Scientist: This site on a Paracoccus anti-sigma factor antagonist pairs a leucine-rich strand with a tail of mixed charges. How does an antibody suit both?

The target: MQLTLLLQPDGLTIRVDEKRLDAAIATAFKDRVRGLIARGGPHVTLDLGGVEFMDSSGLGAVIAIYKAMPPGRQLTLTGLTPNVERVFQLTRMHTVLTIRKTGDAPEPPGDPDPGQKRPEE

The starting antibody: VH: QVQLVQSGAEVKKPGSSVKVSCKASGGNFMDEDYSWVRQAPGQGLEWMGGIDLKKLKVNYAQKFQGRVTITADESTSTAYMELSSLRSEDTAVYYCAREDDEALALLFWGQGTLVTVSS VL: DIQMTQSPSSLSASVGDRVTITCRASQSVSKYLNWYQQKPGKAPKLLIYAISSLQSGVPSRFSGSGSGTDFTLTISSLQPEDFATYYCQQDQWYPETFGQGTKVEIK

Colleague: All structures and binding effects here are a prediction model's plausible guesses, not measurements. Numbering is sequential along each chain. Initially the heavy chain covers the target's L5, L7 and R39, while the light chain and heavy CDR3 meet its tail around K117 and R118.

Scientist: Take heavy D33->H, heavy L56->S and light D91->P. D33 grazes the target's K117, L56 rests on L7 and R39, and D91 salt-bridges R118.

Colleague: That variant scores below the starting design, our baseline, and has no reliable pose. Shedding acids and a hydrophobic contact together may be too costly.

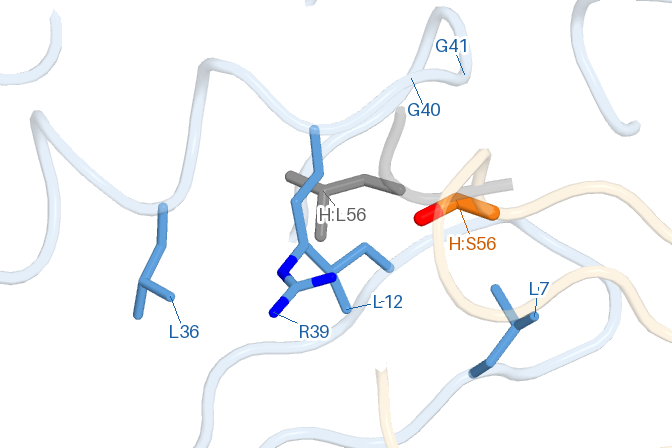
Heavy L56->S near L7 and R39, with the old side chain gray, the new orange and target residues blue. Dashes in these pictures mark polar contacts in a single prediction; the discussion ignores those that don't recur across predictions.

Scientist: What about light D91->R and E96->M? These acids pair with the target's R118 and K117, respectively.

Colleague: It scores level with the baseline. R91 sits beside the like-charged R118 but pairs with E120, M96 packs against R118, and heavy D33 gains a bridge to R118. Gains and losses seem to cancel.

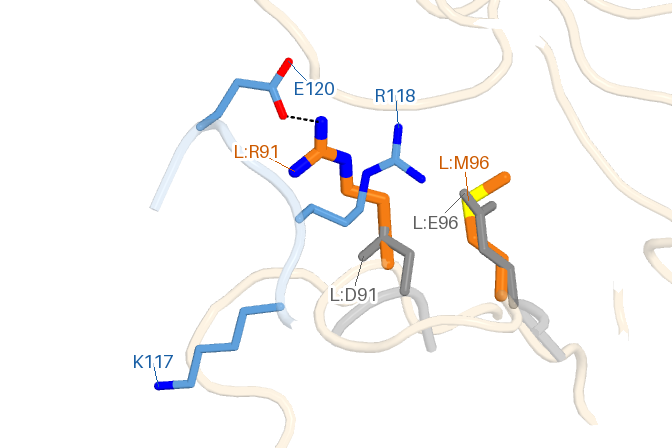
Light D91->R and E96->M with K117, R118 and E120.

Scientist: Consider heavy L53->E and L104->A with light Y32->F and Y94->M. L53's backbone binds the target's R39, L104 and Y32 flank R118, and Y94 lies along P114 to K117.

Colleague: This is predicted to diminish binding greatly. No dependable pose emerges, perhaps because several tail contacts weaken at once.

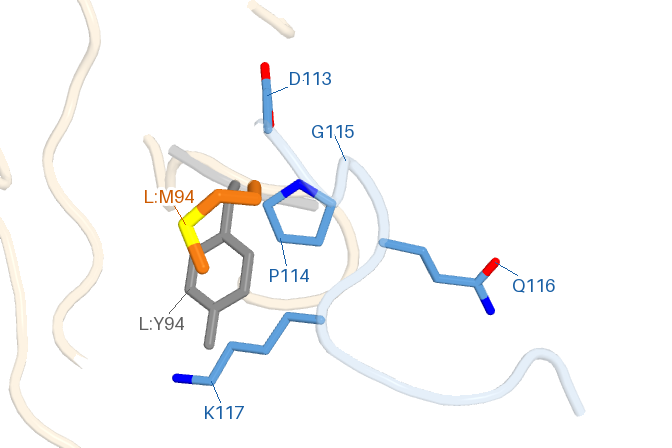
Light Y94->M beside P114 to K117, overlaid on the earlier pose.

Scientist: And light S30->N with Y32->N? They hydrogen-bond to the target's backbone at E121 and P119, respectively.

Colleague: Predicted binding is essentially unchanged. Both bonds go, but N32 still packs on R118, so those bonds appear dispensable.

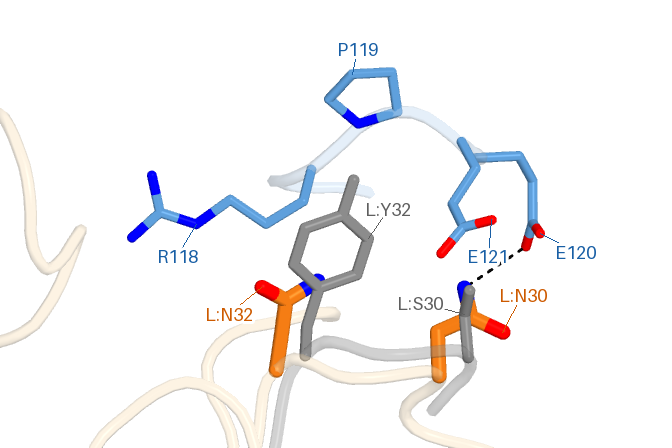
Light S30->N and Y32->N alongside R118 to E121.

Scientist: Suppose we combine heavy M30->F, heavy L104->E and light W93->R. M30 leans on the target's L5, L104 on R118, and W93 on G115 and Q116.

Colleague: The combination scores above the baseline and replaces it. F30 keeps L5, E104 salt-bridges R118, and R93 pairs with D113 and E120. Matching both of the tail's charge types probably helps, though no replacement is isolated.

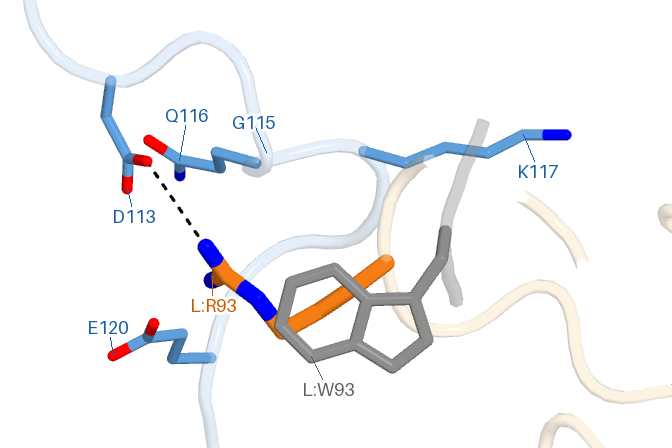
Light W93->R with D113, G115 and E120.

Scientist: From there, heavy L53->S and light D91->N? L53 binds the target's R39 through its backbone, and D91 now bridges K117 and R118.

Colleague: They are predicted to boost binding, so both stay. S53 keeps the backbone bond, and N91 retains packing on K117 and a backbone bond to R118. The contacts don't explain the gain, since salt bridges are lost.

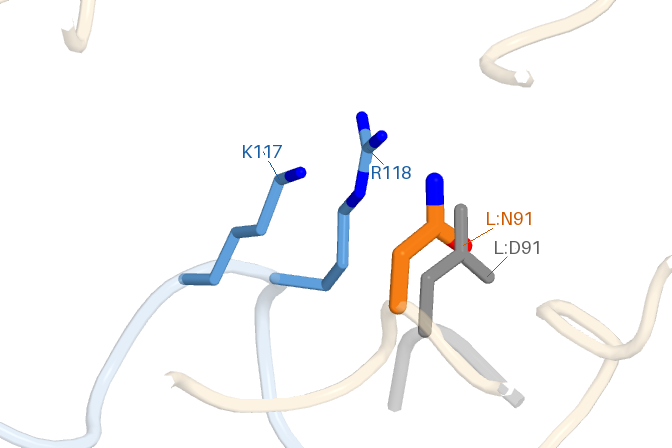
Light D91->N beside K117 and R118.

Scientist: How about heavy F30->Y, heavy V58->L and light S30->Y? F30 covers the target's L5 and L7, V58 meets L7, and S30 meets E121.

Colleague: The variant scores far below the baseline. Heavy Y30 adds hydrogen bonds to the strand's backbone, and the other replacements add packing, while light N91 loses its bond to R118. That hardly explains the drop; more contacts need not mean a better fit.

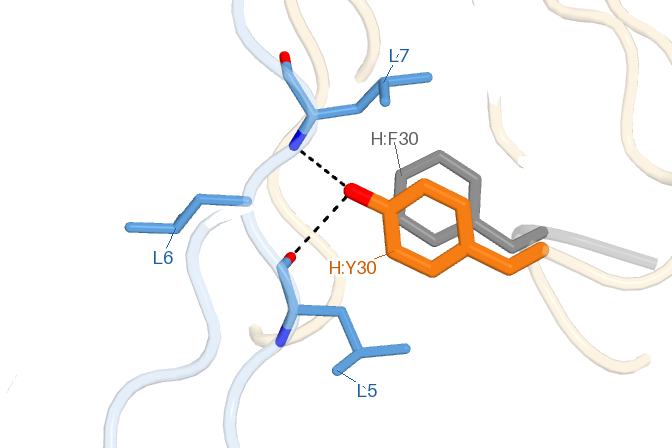
Heavy F30->Y against L5, L6 and L7.

Scientist: Then heavy K54->E and light Y32->M? K54 has a backbone bond to the target's R39 and lies near R118, where Y32 packs.

Colleague: This pair scores above the baseline and is carried forward. M32 preserves the packing, and E54 only brushes R39. Relieving repulsion between lysine and R118 is a plausible contributor.

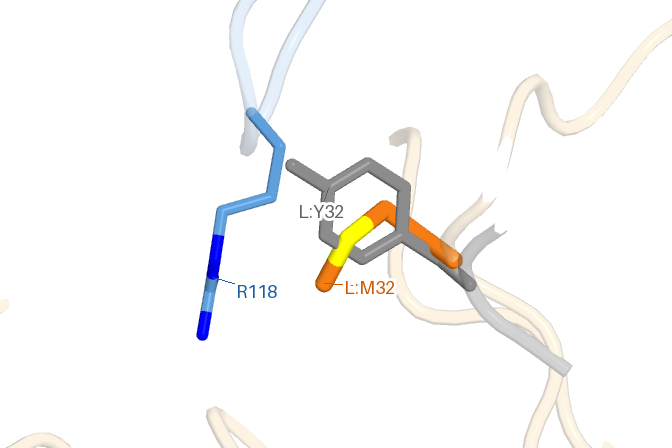
Light Y32->M next to R118.

Scientist: Now take heavy Y34->L and A105->G, neither in steady contact, with light Y94->F and E96->D. Y94 touches the target's P114, G115 and K117, and E96 bridges K117.

Colleague: Together they are predicted to boost binding and become the baseline. F94 packs on Q116 and K117, and D96 keeps the bridge. Heavy L34 and G105 still make no steady contact, but heavy E54 now pairs with R39 and heavy K55 with D113, suggesting the loops settle differently.

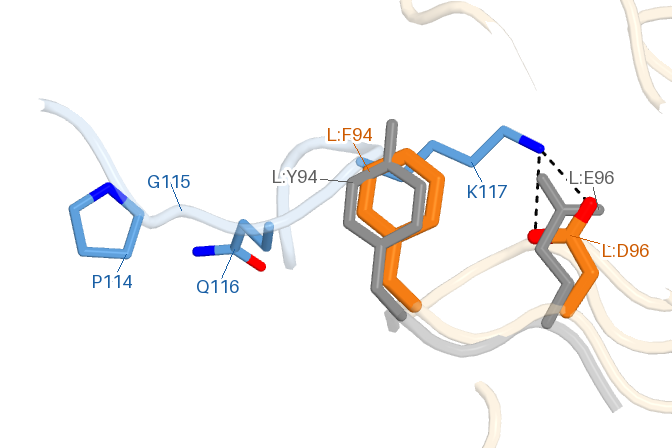
Light Y94->F and E96->D near Q116 and K117.

Scientist: What of heavy F30->M, E54->K and A103->S with light M32->Y? F30 sits on the target's L5 and L7, E54 pairs with R39, A103 has no steady partner, and M32 meets R118.

Colleague: It scores below the baseline. M30 and Y32 pack on the same residues, but K54 trades the R39 bridge for a like charge near R118, the likeliest cost.

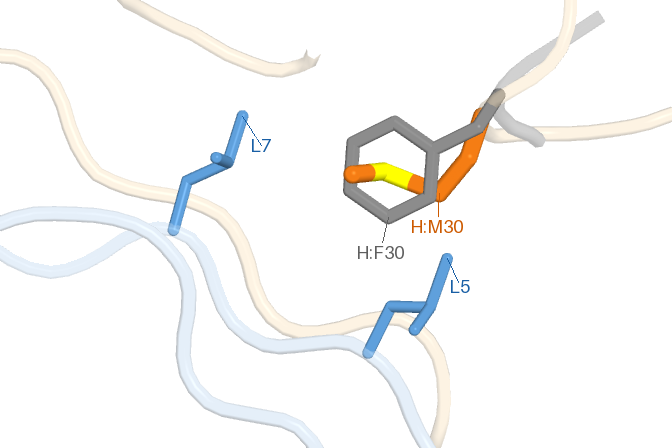
Heavy F30->M against L5 and L7.

Scientist: And heavy K55->T with light N91->D? K55 packs on the target's G40 and bridges D113, while N91 skims K117 and R118.

Colleague: The pair is predicted to diminish binding. D91 gains a K117 bridge, but T55 reaches little, heavy K57 loses D111, and heavy E99 loses K117. One new ion pair apparently cannot repay the disrupted network.

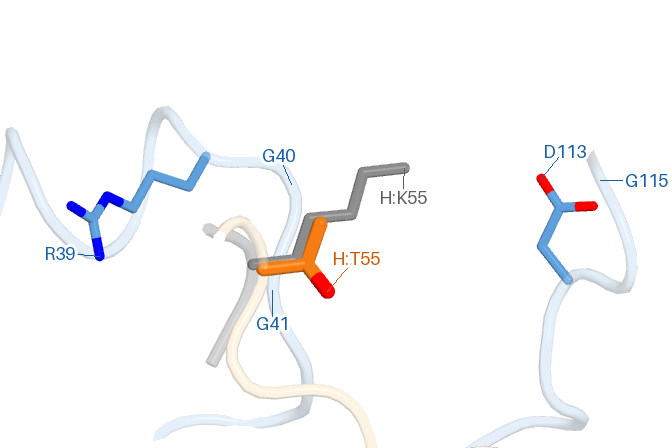
Heavy K55->T near G40 and D113.

Scientist: Consider heavy E104->M with light R93->A and D96->T. They currently pair with the target's R118, E120 and K117, respectively.

Colleague: That scores far below the baseline. None of the neutral replacements holds a steady contact, and heavy E54 loses R39. The tail's charge pairs seem collectively important.

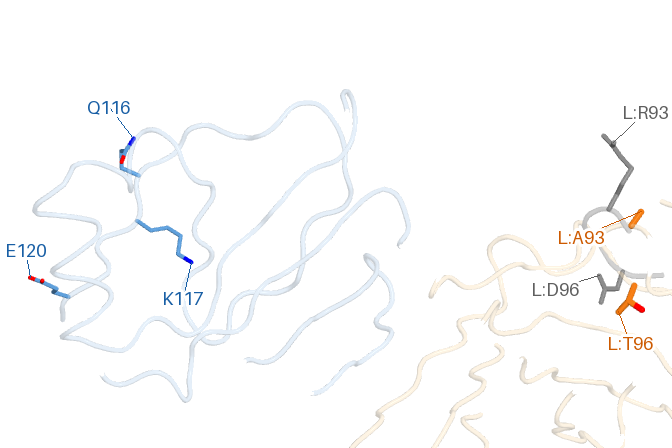
Light R93->A and D96->T with K117 and E120.

Scientist: What about light S30->K and R93->L? S30 grazes the target's E120 and E121, and R93 bridges E120.

Colleague: It scores about even, so the baseline stays. L93 only skims K117, but K30 takes over E120, suggesting either position can supply the positive charge.

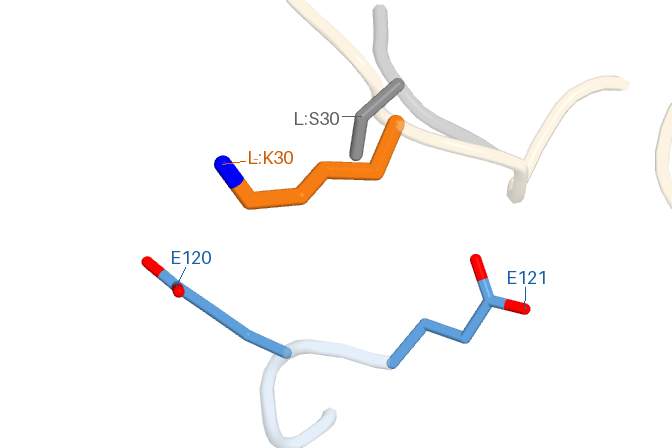
Light S30->K beside E120 and E121.

Scientist: Suppose heavy I51->Y, E54->R and L56->D join light S30->D. I51 packs on the target's L7, E54 bridges R39, L56 now lies against L12 and L36, and S30 skirts E120 and E121.

Colleague: A large drop in binding is predicted, with no trustworthy pose. Arginine would face arginine, and the aspartates would face leucines or glutamates, so several mismatches could contribute.

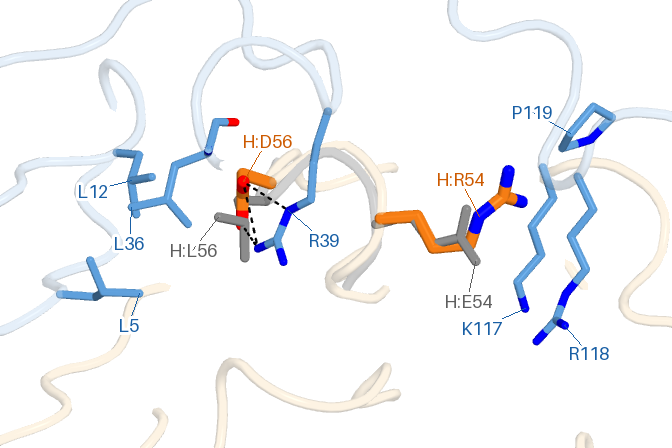
Heavy L56->D and E54->R with L12, L36 and R39.

Scientist: Take heavy L56->I, K57->N and E104->Y with light Q92->W. L56 contacts the target's L12 and L36, K57 bridges D111, E104 bridges R118, and Q92 binds P119's backbone.

Colleague: This falls far below the baseline's score, and the pose is uncertain. Removing charged partners while adding bulky rings may be responsible.

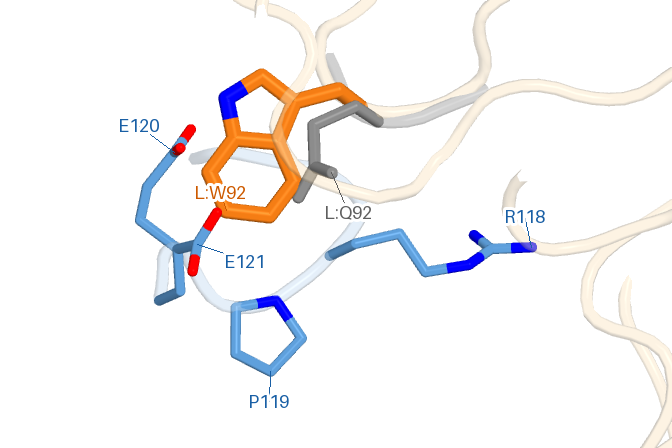
Light Q92->W near R118 to E121, overlaid on the earlier pose.

Scientist: And heavy K57->H with light S30->I and D96->N? K57 holds the target's P42, D111 and D113, S30 is near E120, and D96 pairs with K117.

Colleague: They are predicted to diminish binding sharply. H57 merely brushes L7, while I30 and N96 lack steady contacts. Losing ion pairs at separate points probably loosens the tail.

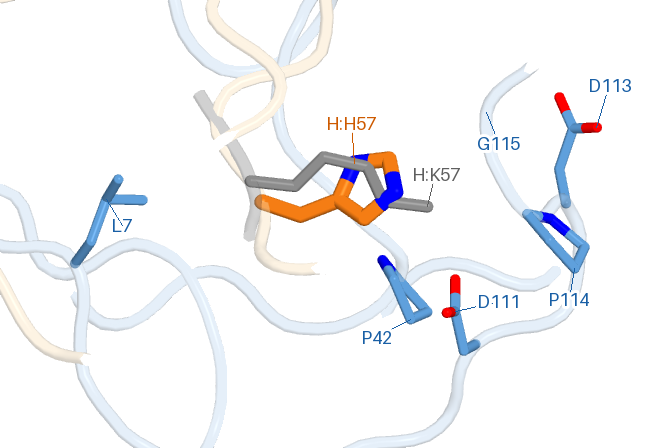
Heavy K57->H with L7, P42, D111 and D113.

Scientist: Which design comes out on top?

Colleague: The baseline completed by heavy Y34->L and A105->G with light Y94->F and E96->D. It scores far above the start, with a confidently predicted interface.

Its sequence: VH: QVQLVQSGAEVKKPGSSVKVSCKASGGNFFDEDLSWVRQAPGQGLEWMGGIDSEKLKVNYAQKFQGRVTITADESTSTAYMELSSLRSEDTAVYYCAREDDEAEGLLFWGQGTLVTVSS VL: DIQMTQSPSSLSASVGDRVTITCRASQSVSKMLNWYQQKPGKAPKLLIYAISSLQSGVPSRFSGSGSGTDFTLTISSLQPEDFATYYCQQNQRFPDTFGQGTKVEIK

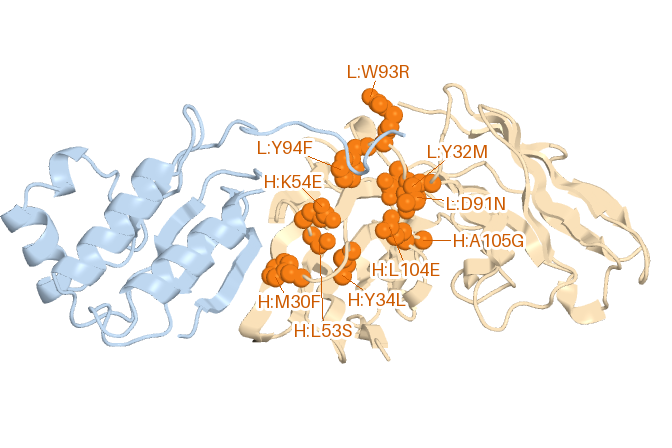
The final complex, with the target pale blue, the antibody pale orange and changed side chains as orange spheres.

Scientist: So what does this target want?

Colleague: The predictions favor hydrophobic side chains at heavy 30, 51 and 56 against the target's L5, L7, L12 and L36, with heavy framework A72 and E74 bonding to the strand's backbone. They favor acids at heavy 54 for R39, and at heavy 33, 99 and 104 and light 96 for K117 and R118. Light M32 and F94 add packing there, while light 91 can be neutral. Lysines at heavy 55 and 57 suit D113 and D111, and a base at light 93 or 30 suits E120.

They disfavor variants that put a base at heavy 54, make heavy 56 polar or strip charge pairs without substitutes. Because replacements come in groups, each single-position preference remains an inference.